# Reading an antibody Fv interface on a NifU-like protein

The target, a NifU-like protein from Actinomycetes: MTEPEKIEQFRRTLAQDGYHLAVAESPGSVVVTITADPESCNDCLAPKAVLRGMLAPALGVPPEDIELRYPGEAGEDTEGKNT

The starting antibody Fv: VH: QVQLQESGPGLVKPSETLSLTCTVSGGSINLDLDLWGWIRQPPGKGLEWIGSIRHDGSTNYNPSLKSRVTISVDTSKNQFSLKMNSMTAADTAVYYCAREARLVNEDGGDLLVSGAFYWGQGTLVTVSS VL: QSALTQPPSVSGAPGQRVAISCTGSSANIGGGRLVHWYQQLPRTAPKLLIYGNSDRLSGVPDRFSGSQSGTSASLVITGLQPEDEADYFCQSWDSSLKAAVFGTGTKVTVL

Folding the sequences together gives this model.
Amino acid sequence: MTEPEKIEQFRRTLAQDGYHLAVAESPGSVVVTITADPESCNDCLAPKAVLRGMLAPALGVPPEDIELRYPGEAGEDTEGKNT
Amino acid sequence: QVQLQESGPGLVKPSETLSLTCTVSGGSINLDLDLWGWIRQPPGKGLEWIGSIRHDGSTNYNPSLKSRVTISVDTSKNQFSLKMNSMTAADTAVYYCAREARLVNEDGGDLLVSGAFYWGQGTLVTVSS
Amino acid sequence: QSALTQPPSVSGAPGQRVAISCTGSSANIGGGRLVHWYQQLPRTAPKLLIYGNSDRLSGVPDRFSGSQSGTSASLVITGLQPEDEADYFCQSWDSSLKAAVFGTGTKVTVL
């Protein structure tokens, strides 16, 4: 079995709900970013603890190794900084 | 944020059928990752899971109650409902509706309930003549 | 009777540590099923505190911690506060009963 197949099944399920999952591996963690379609509810996702628990089997890591980012969260400084 | 509200009669006669509705607001019932459940608590006692439904109408029931329970969903009204036949005094309880996480597996069809992360405020149902 | 057994009550003085056990079987906790913990304040609905053995929901103080070992789970409250006085329930999935099962419940009393 491959982890890409498990995560793709999860990605399809989220996409049916209008949410798009991007996964990036970093040293010591897996960063999961969820974006919402323009008409989708930004605050309708389950609490992060719940979604980490659902993602962990698909990613093959424990939930504490998942950094989860929800739609509308500030990801960058708005002061025009590009470092 | 998604909110849940139970509605229905507070008094049911023995042998009659309980009918409750849960109205979901602030979000859609049509989420593929969710289950929508009914849980009850007799006064001063513990919690009992009754059953859950997915937005496509597929259900999973507590086998101890399955013979007299029906859960249904009306996605056009953003509601799901509980019907419980043959009520007795032992069924007197606070009834909660809940939004639940489901376990997703490789076949994607498993309706195993994990945790209930949003709850309605509950409605007391008394079974009394 | 219940598939998950908890002590009926535990108590501690403010600032102390209390632990609530949740004892299951190979059909639930011991079979790798997750354990969730709920707090129920008087006259309110239960509220999910801990998901998946140890992951605290947002807004839950870090003095609450969960763990699982073997067929059992534990909720620990350190630095006990008066507002922690409530009923606490564990919950898991039982593969033999084919049902979500709740623990018997524990009343925490702050002395």
């Amino acid at each position: 079995m491959t982890e890409p197949e498990k995560i793709e099944q999860f990605r399809r399920t989220l996409a049916q709900d209008g949410y798009h999952l991007a996964v990036a591996e970093s040293p010591g963690s897996v960063v999961v970013t969820i974006t919402a379609d323009p008409e989708s509810c930004n605050d309708c996702l389950a609490p992060k603890a719940v979604l980490r628990g659902m993602l962990a089997p698909a990613l093959g890591v424990p939930p504490e190794d998942i950094e989860l980012r929800y739609p509308g969260e500030a990801g960058e400084d708005t002061e025009g900084k590009n470092t | 944020q998604v909110q849940l509200q139970e509605s229905g009669p507070g008094l049911v006669k023995p042998s009659e059928t309980l009918s409750l509705t849960c109205t979901v607001s602030g979000g859609s019932i049509n989420l593929d990752l969710d289950l929508w459940g009914w849980i009850r608590q007799p006064p001063g006692k513990g919690l009992e899971w009754i059953g859950s439904i997915r937005h496509d109408g597929s259900t999973n029931y507590n086998p101890s109650l399955k013979s007299r329970v029906t859960i249904s969903v009306d996605t056009s009204k953003n509601q799901f409902s509980l019907k419980m036949n043959s009520m007795t005094a032992a069924d007197t309880a606070v009834y909660y509706c809940a939004r639940e996480a489901r376990l997703v597996n490789e076949d994607g069809g498993d309706l195993l309930v994990s945790g209930a992360f949003y709850w309605g405020q509950g409605t007391l149902v008394t079974v009394s003549s | 009777q219940s598939a998950l057994t908890q002590p009926p009550s535990v108590s501690g003085a403010p600032g102390q540590r209390v632990a609530i056990s949740c004892t299951g079987s190979s059909a639930n906790i011991g079979g790798g099923r997750l354990v969730h913990w709920y707090q129920q304040l008087p006259r309110t609905a239960p509220k999910l505190l801990i998901y998946g053995n140890s992951d605290r929901l947002s807004g839950v103080p870090d003095r609450f911690s969960g763990s699982q070992s073997g067929t059992s789970a534990s909720l620990v409250i350190t630095g006990l506060q008066p507002e922690d006085e409530a009923d606490y329930f564990c919950q898991s999935w039982d593969s033999s009963l084919k049902a979500a099962v709740f623990g018997t419940g524990t009343k925490v009393t702050v002395l």

The starting design sits against two target helices, one carrying F10, T13, L14 and D17, the other A49, V50, G53 and M54, and against the loop from D43 to P47. H: and L: mark the binder's heavy and light chains, and residues without a prefix are the target's. Numbering is sequential along each chain. All structures and outcomes here are computed predictions, not measurements.

## H:N30Q/H:R99W/H:Y118R

H:N30 grazes D17, H:R99 hydrogen-bonds to the backbone of C44, and H:Y118 rests on P47. What happens when all three change?

The calculation strongly disfavors this variant, and no reliable pose emerges. Tryptophan may be unable to reproduce arginine's hydrogen bond, and arginine may cover proline less well than an aromatic ring does, but the effects cannot be separated.

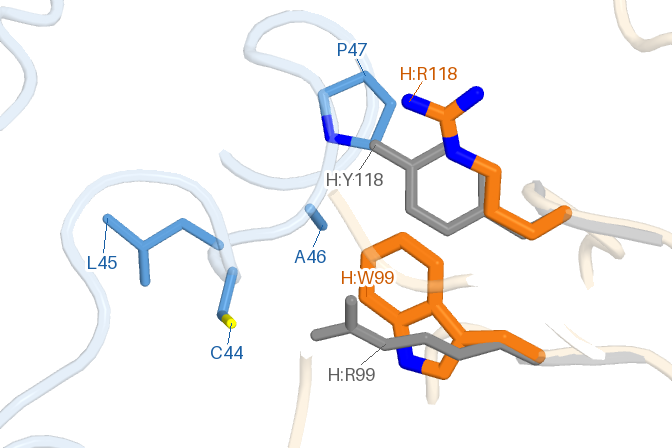
H:R99W and H:Y118R, overlaid on the earlier pose near C44 and P47, with old side chains gray, new ones orange and target residues blue. These views use one predicted model apiece and draw its polar contacts as dashes; the discussion ignores those that don't recur across predictions.

## L:Y51R

The framework residue L:Y51 lies against A49, V50 and G53. How does arginine fare there?

It is heavily disfavored, leaving the binder's placement uncertain. These small, nonpolar neighbors probably suit a flat ring better than a flexible, charged side chain.

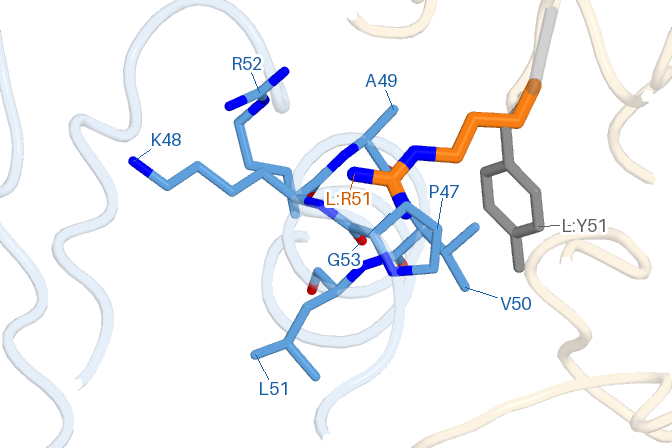
L:Y51R overlaid on the earlier pose near A49, V50 and G53.

## H:D32I

H:D32, in CDR-H1, touches Q16 and hydrogen-bonds through its backbone to D17, whose negative charge is close to its own. What does isoleucine do?

The calculation is about indifferent, so the starting design stays. Isoleucine keeps Q16 and the hydrogen bond and adds T13. The backbone seems to matter more here than the side chain's charge.

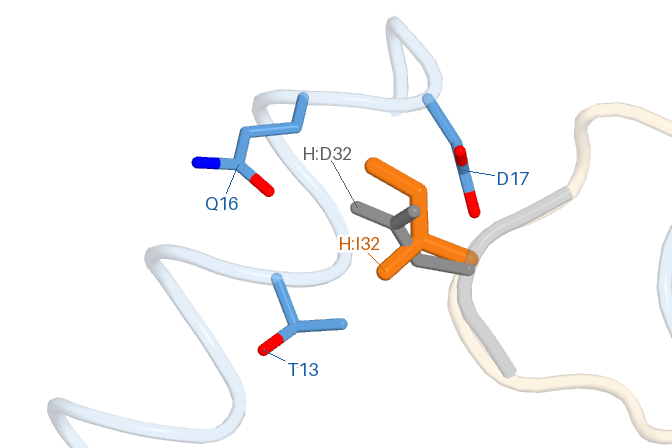
H:D32I beside T13, Q16 and D17.

## H:G27S/H:Y118W/L:L57S

H:G27 is at the edge of C44, H:Y118 sits on P47, and L:L57 contacts P47 and A49. How does this trio of edits compare?

It is disfavored by a wide margin, with no dependable structure. A bulkier ring and a shorter, polar serine could both upset the fit around P47, though no edit is tested alone.

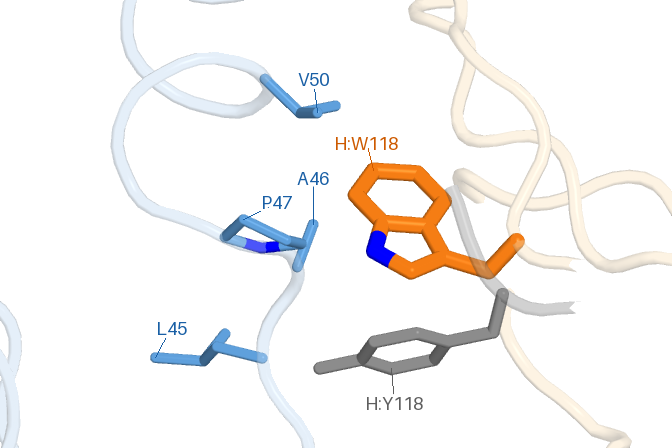
H:Y118W overlaid on the earlier pose near A46, P47 and V50.

## H:F117A

H:F117, in CDR-H3, covers A46, P47 and V50. What follows from trimming it to alanine?

The calculation sharply disfavors the edit and cannot settle on a pose. A methyl group presumably leaves empty the hydrophobic space that the ring fills.

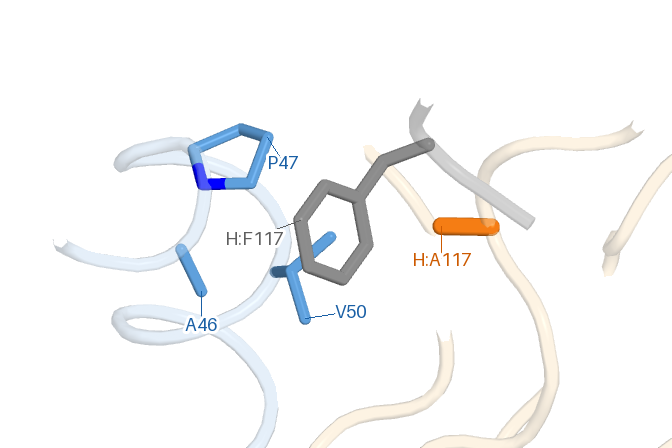
H:F117A beside A46, P47 and V50.

## L:D55L

L:D55, in CDR-L2, touches A49 and forms a salt bridge with R52. How does leucine compare?

Leucine is favored, and this variant becomes the best design so far. It gives up the salt bridge, keeps A49 and reaches P63. An exposed ion pair may be worth less than nonpolar packing here, since charges must shed water to meet.

The wider interface shifts too, which may contribute. H:A101 meets M54, H:V104 meets Q9, and H:N105 hydrogen-bonds to the backbone of K6, while H:L33 leaves L14 and L:Y51 leaves A49.

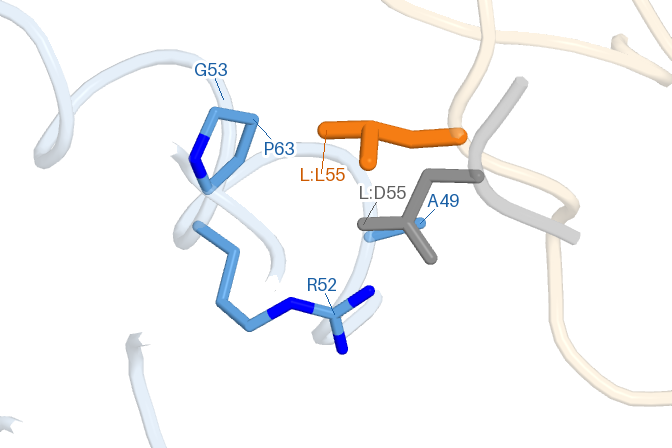
L:D55L near A49, R52 and P63.

## H:V104L/H:F117D/L:L34Q

H:V104 contacts Q9, F10 and T13, with a backbone hydrogen bond to Q9. H:F117 covers A46, P47 and V50, and L:L34 has no stable contact. What is their combined effect when edited?

This variant is strongly disfavored and cannot be placed with confidence. A charge on the nonpolar patch under H:F117 is a plausible cause, but this variant alone cannot establish that.

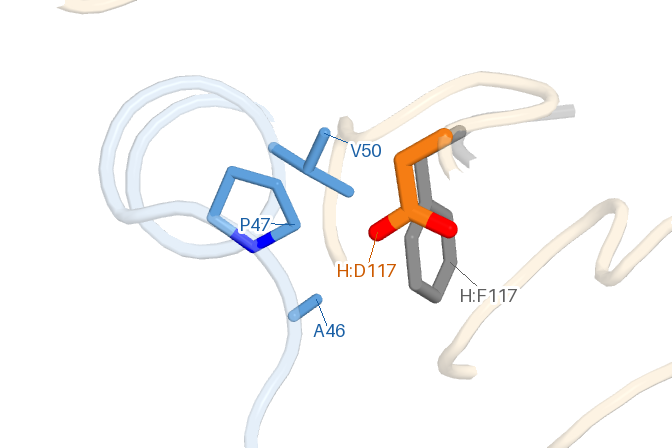
H:F117D overlaid on the earlier pose near A46, P47 and V50.

## H:D107L

H:D107, in CDR-H3, makes no lasting contact with the target. What does leucine change?

The calculation disfavors it heavily, and the pose becomes unreliable. The contacts do not explain this, though the aspartate might help shape the loop.

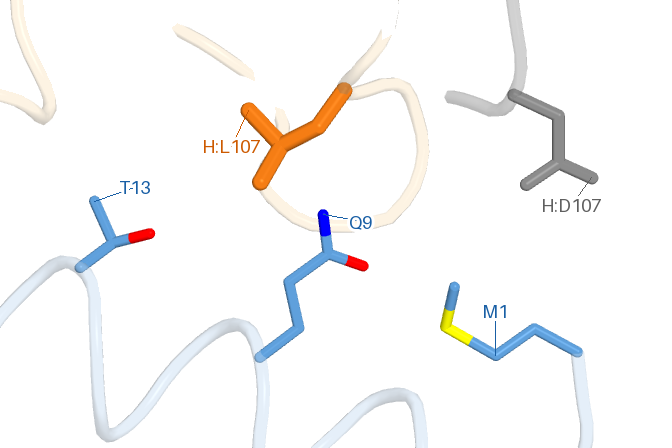
H:D107L overlaid on the earlier pose near M1, Q9 and T13.

## H:F117D

The ring of H:F117 still lies on A46, P47 and V50. How does aspartate do as the only edit?

It is strongly disfavored, with no trustworthy pose, so this edit could by itself account for the earlier triple variant's result. Alanine and aspartate both remove the ring, which suggests that the patch needs a large hydrophobic partner.

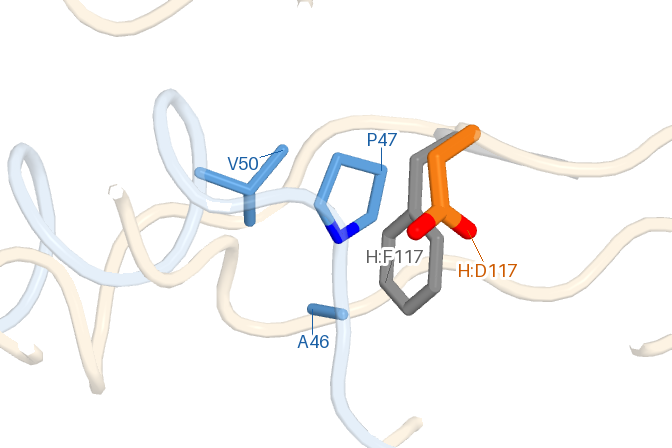
The single edit H:F117D overlaid on the earlier pose near A46, P47 and V50.

## H:D32A/H:L33M/L:L55V

H:D32 now touches T13, and H:L33 contacts F10, T13 and M54. Both hydrogen-bond to D17 through their backbones. L:L55 lies against A49 and P63. Where do these three edits leave the design?

The calculation favors them, and all three carry forward. H:A32 touches Q16, H:M33 reaches L14 in place of M54, both backbone bonds survive, and L:V55 keeps A49 and P63. Elsewhere, H:L31 gains C44, while H:A101 loses M54, H:N105 loses a hydrogen bond to Q9, and L:L57 loses P47.

Flexible methionine may fit the helix face better, but the credit belongs to the set.

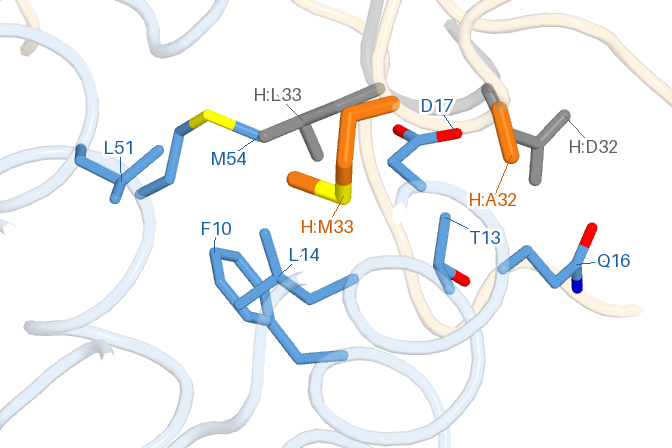
H:L33M and H:D32A near F10, T13, L14, Q16 and D17.

## H:G108I

H:G108, in CDR-H3, has no consistent target contact. What comes of a branched side chain here?

The variant is neither favored nor disfavored, and glycine stays. Isoleucine finds no steady partner either, so its hydrophobic surface probably goes unused.

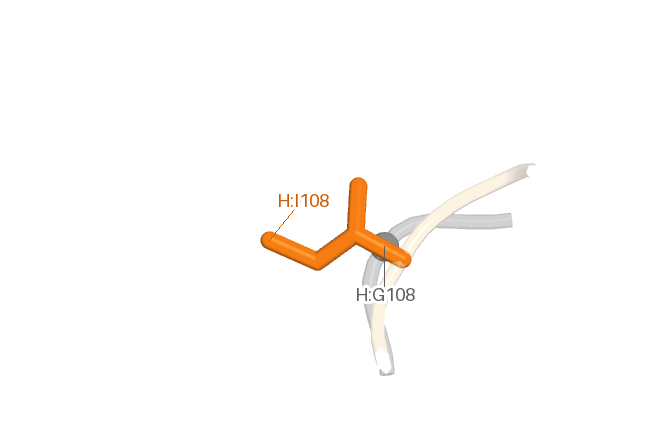
H:G108I, with no target residue close enough to be drawn.

## H:R102T

H:R102 only brushes T13 and M54. How does the shorter, uncharged threonine perform?

The calculation rates the two about equally, and the edit is not kept. Threonine just skims M54, suggesting that arginine's length and charge add little here.

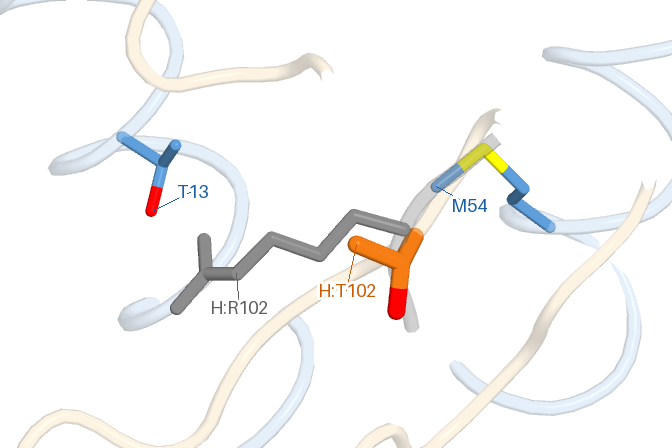
H:R102T near T13 and M54.

## L:L34Q

L:L34, in CDR-L1, now makes faint contact with G53. What does glutamine do on its own?

It is favored and joins the best design so far. The new amide hydrogen-bonds to the backbone of G53. Glycine has no side chain to shield its backbone, so a polar group can probably use this spot better than leucine can. The same edit appeared earlier alongside H:F117D, which may have masked any benefit.

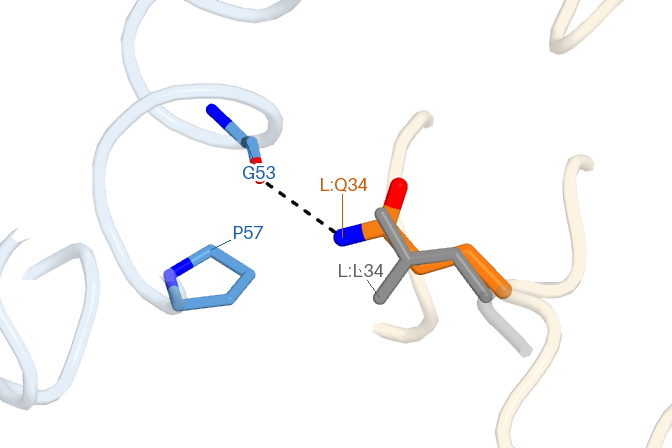
L:L34Q near G53 and P57.

## H:D34F/H:R102Y/L:V55L

H:D34 grazes C44, H:R102 brushes T13 and M54, and L:V55 sits on A49 and P63. How do two aromatic rings and a leucine compare?

The calculation shows no real preference, so none is adopted. H:F34 contacts L45, A46 and M54, L:L55 adds R52, and H:Y102 stays peripheral. H:V2 gains D43, and H:A101 and H:L103 gain M54, but H:V104 loses F10 and L:Y51 loses M54. Gains and losses may cancel, and extra contacts need not mean stronger predicted binding.

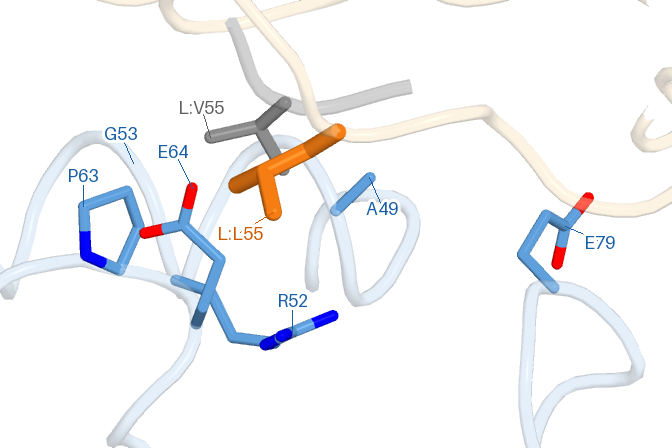
L:V55L near A49, R52 and P63.

## H:R102Y

H:R102 remains at the fringe of T13 and M54. What does tyrosine do by itself?

The result is essentially a tie, and arginine stays. Tyrosine makes the same marginal contacts, while H:V104 loses F10. With arginine, threonine and tyrosine all comparable, this position appears tolerant.

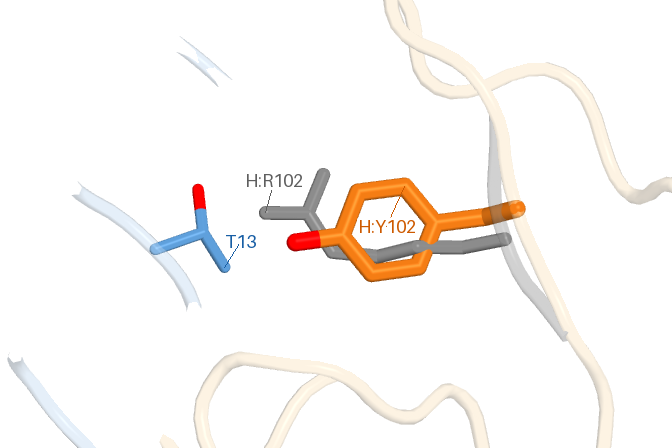
H:R102Y near T13.

## The final design

The best design overall carries H:D32A/H:L33M/L:L34Q/L:D55V. The calculation strongly favors it over the start and predicts its interface with confidence.

Its sequence: VH: QVQLQESGPGLVKPSETLSLTCTVSGGSINLAMDLWGWIRQPPGKGLEWIGSIRHDGSTNYNPSLKSRVTISVDTSKNQFSLKMNSMTAADTAVYYCAREARLVNEDGGDLLVSGAFYWGQGTLVTVSS VL: QSALTQPPSVSGAPGQRVAISCTGSSANIGGGRQVHWYQQLPRTAPKLLIYGNSVRLSGVPDRFSGSQSGTSASLVITGLQPEDEADYFCQSWDSSLKAAVFGTGTKVTVL

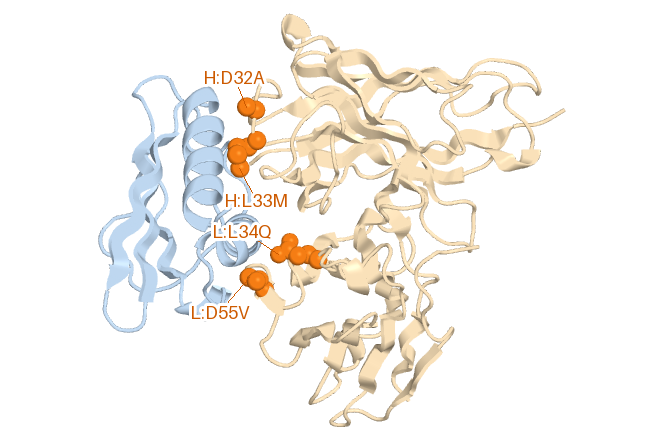
The final complex, with the target pale blue, the binder pale orange and side chains that differ from the start as orange spheres.

## What this target wants from a binder

The predictions favor aromatic cover for the target's nonpolar surface: H:F117 on A46, P47 and V50, and L:Y51 on V50, G53 and M54. They also favor leucine or valine at L:55, against A49 and P63, and glutamine at L:34, reaching the backbone of G53.

On the other helix, the favored design sets hydrophobic H:M33 against F10, T13 and L14, with the backbones of H:A32 and H:M33 bonded to D17. H:V104 rests on Q9 and F10, H:R99 bonds to the backbone of C44, and H:Y118 covers P47, although these three are edited only in combinations.

The predictions argue against a small or charged residue at H:117, arginine at L:51 and leucine at H:107, even though H:D107 has no steady target contact. The replacements tried at H:102 and H:108 offer no predicted gain.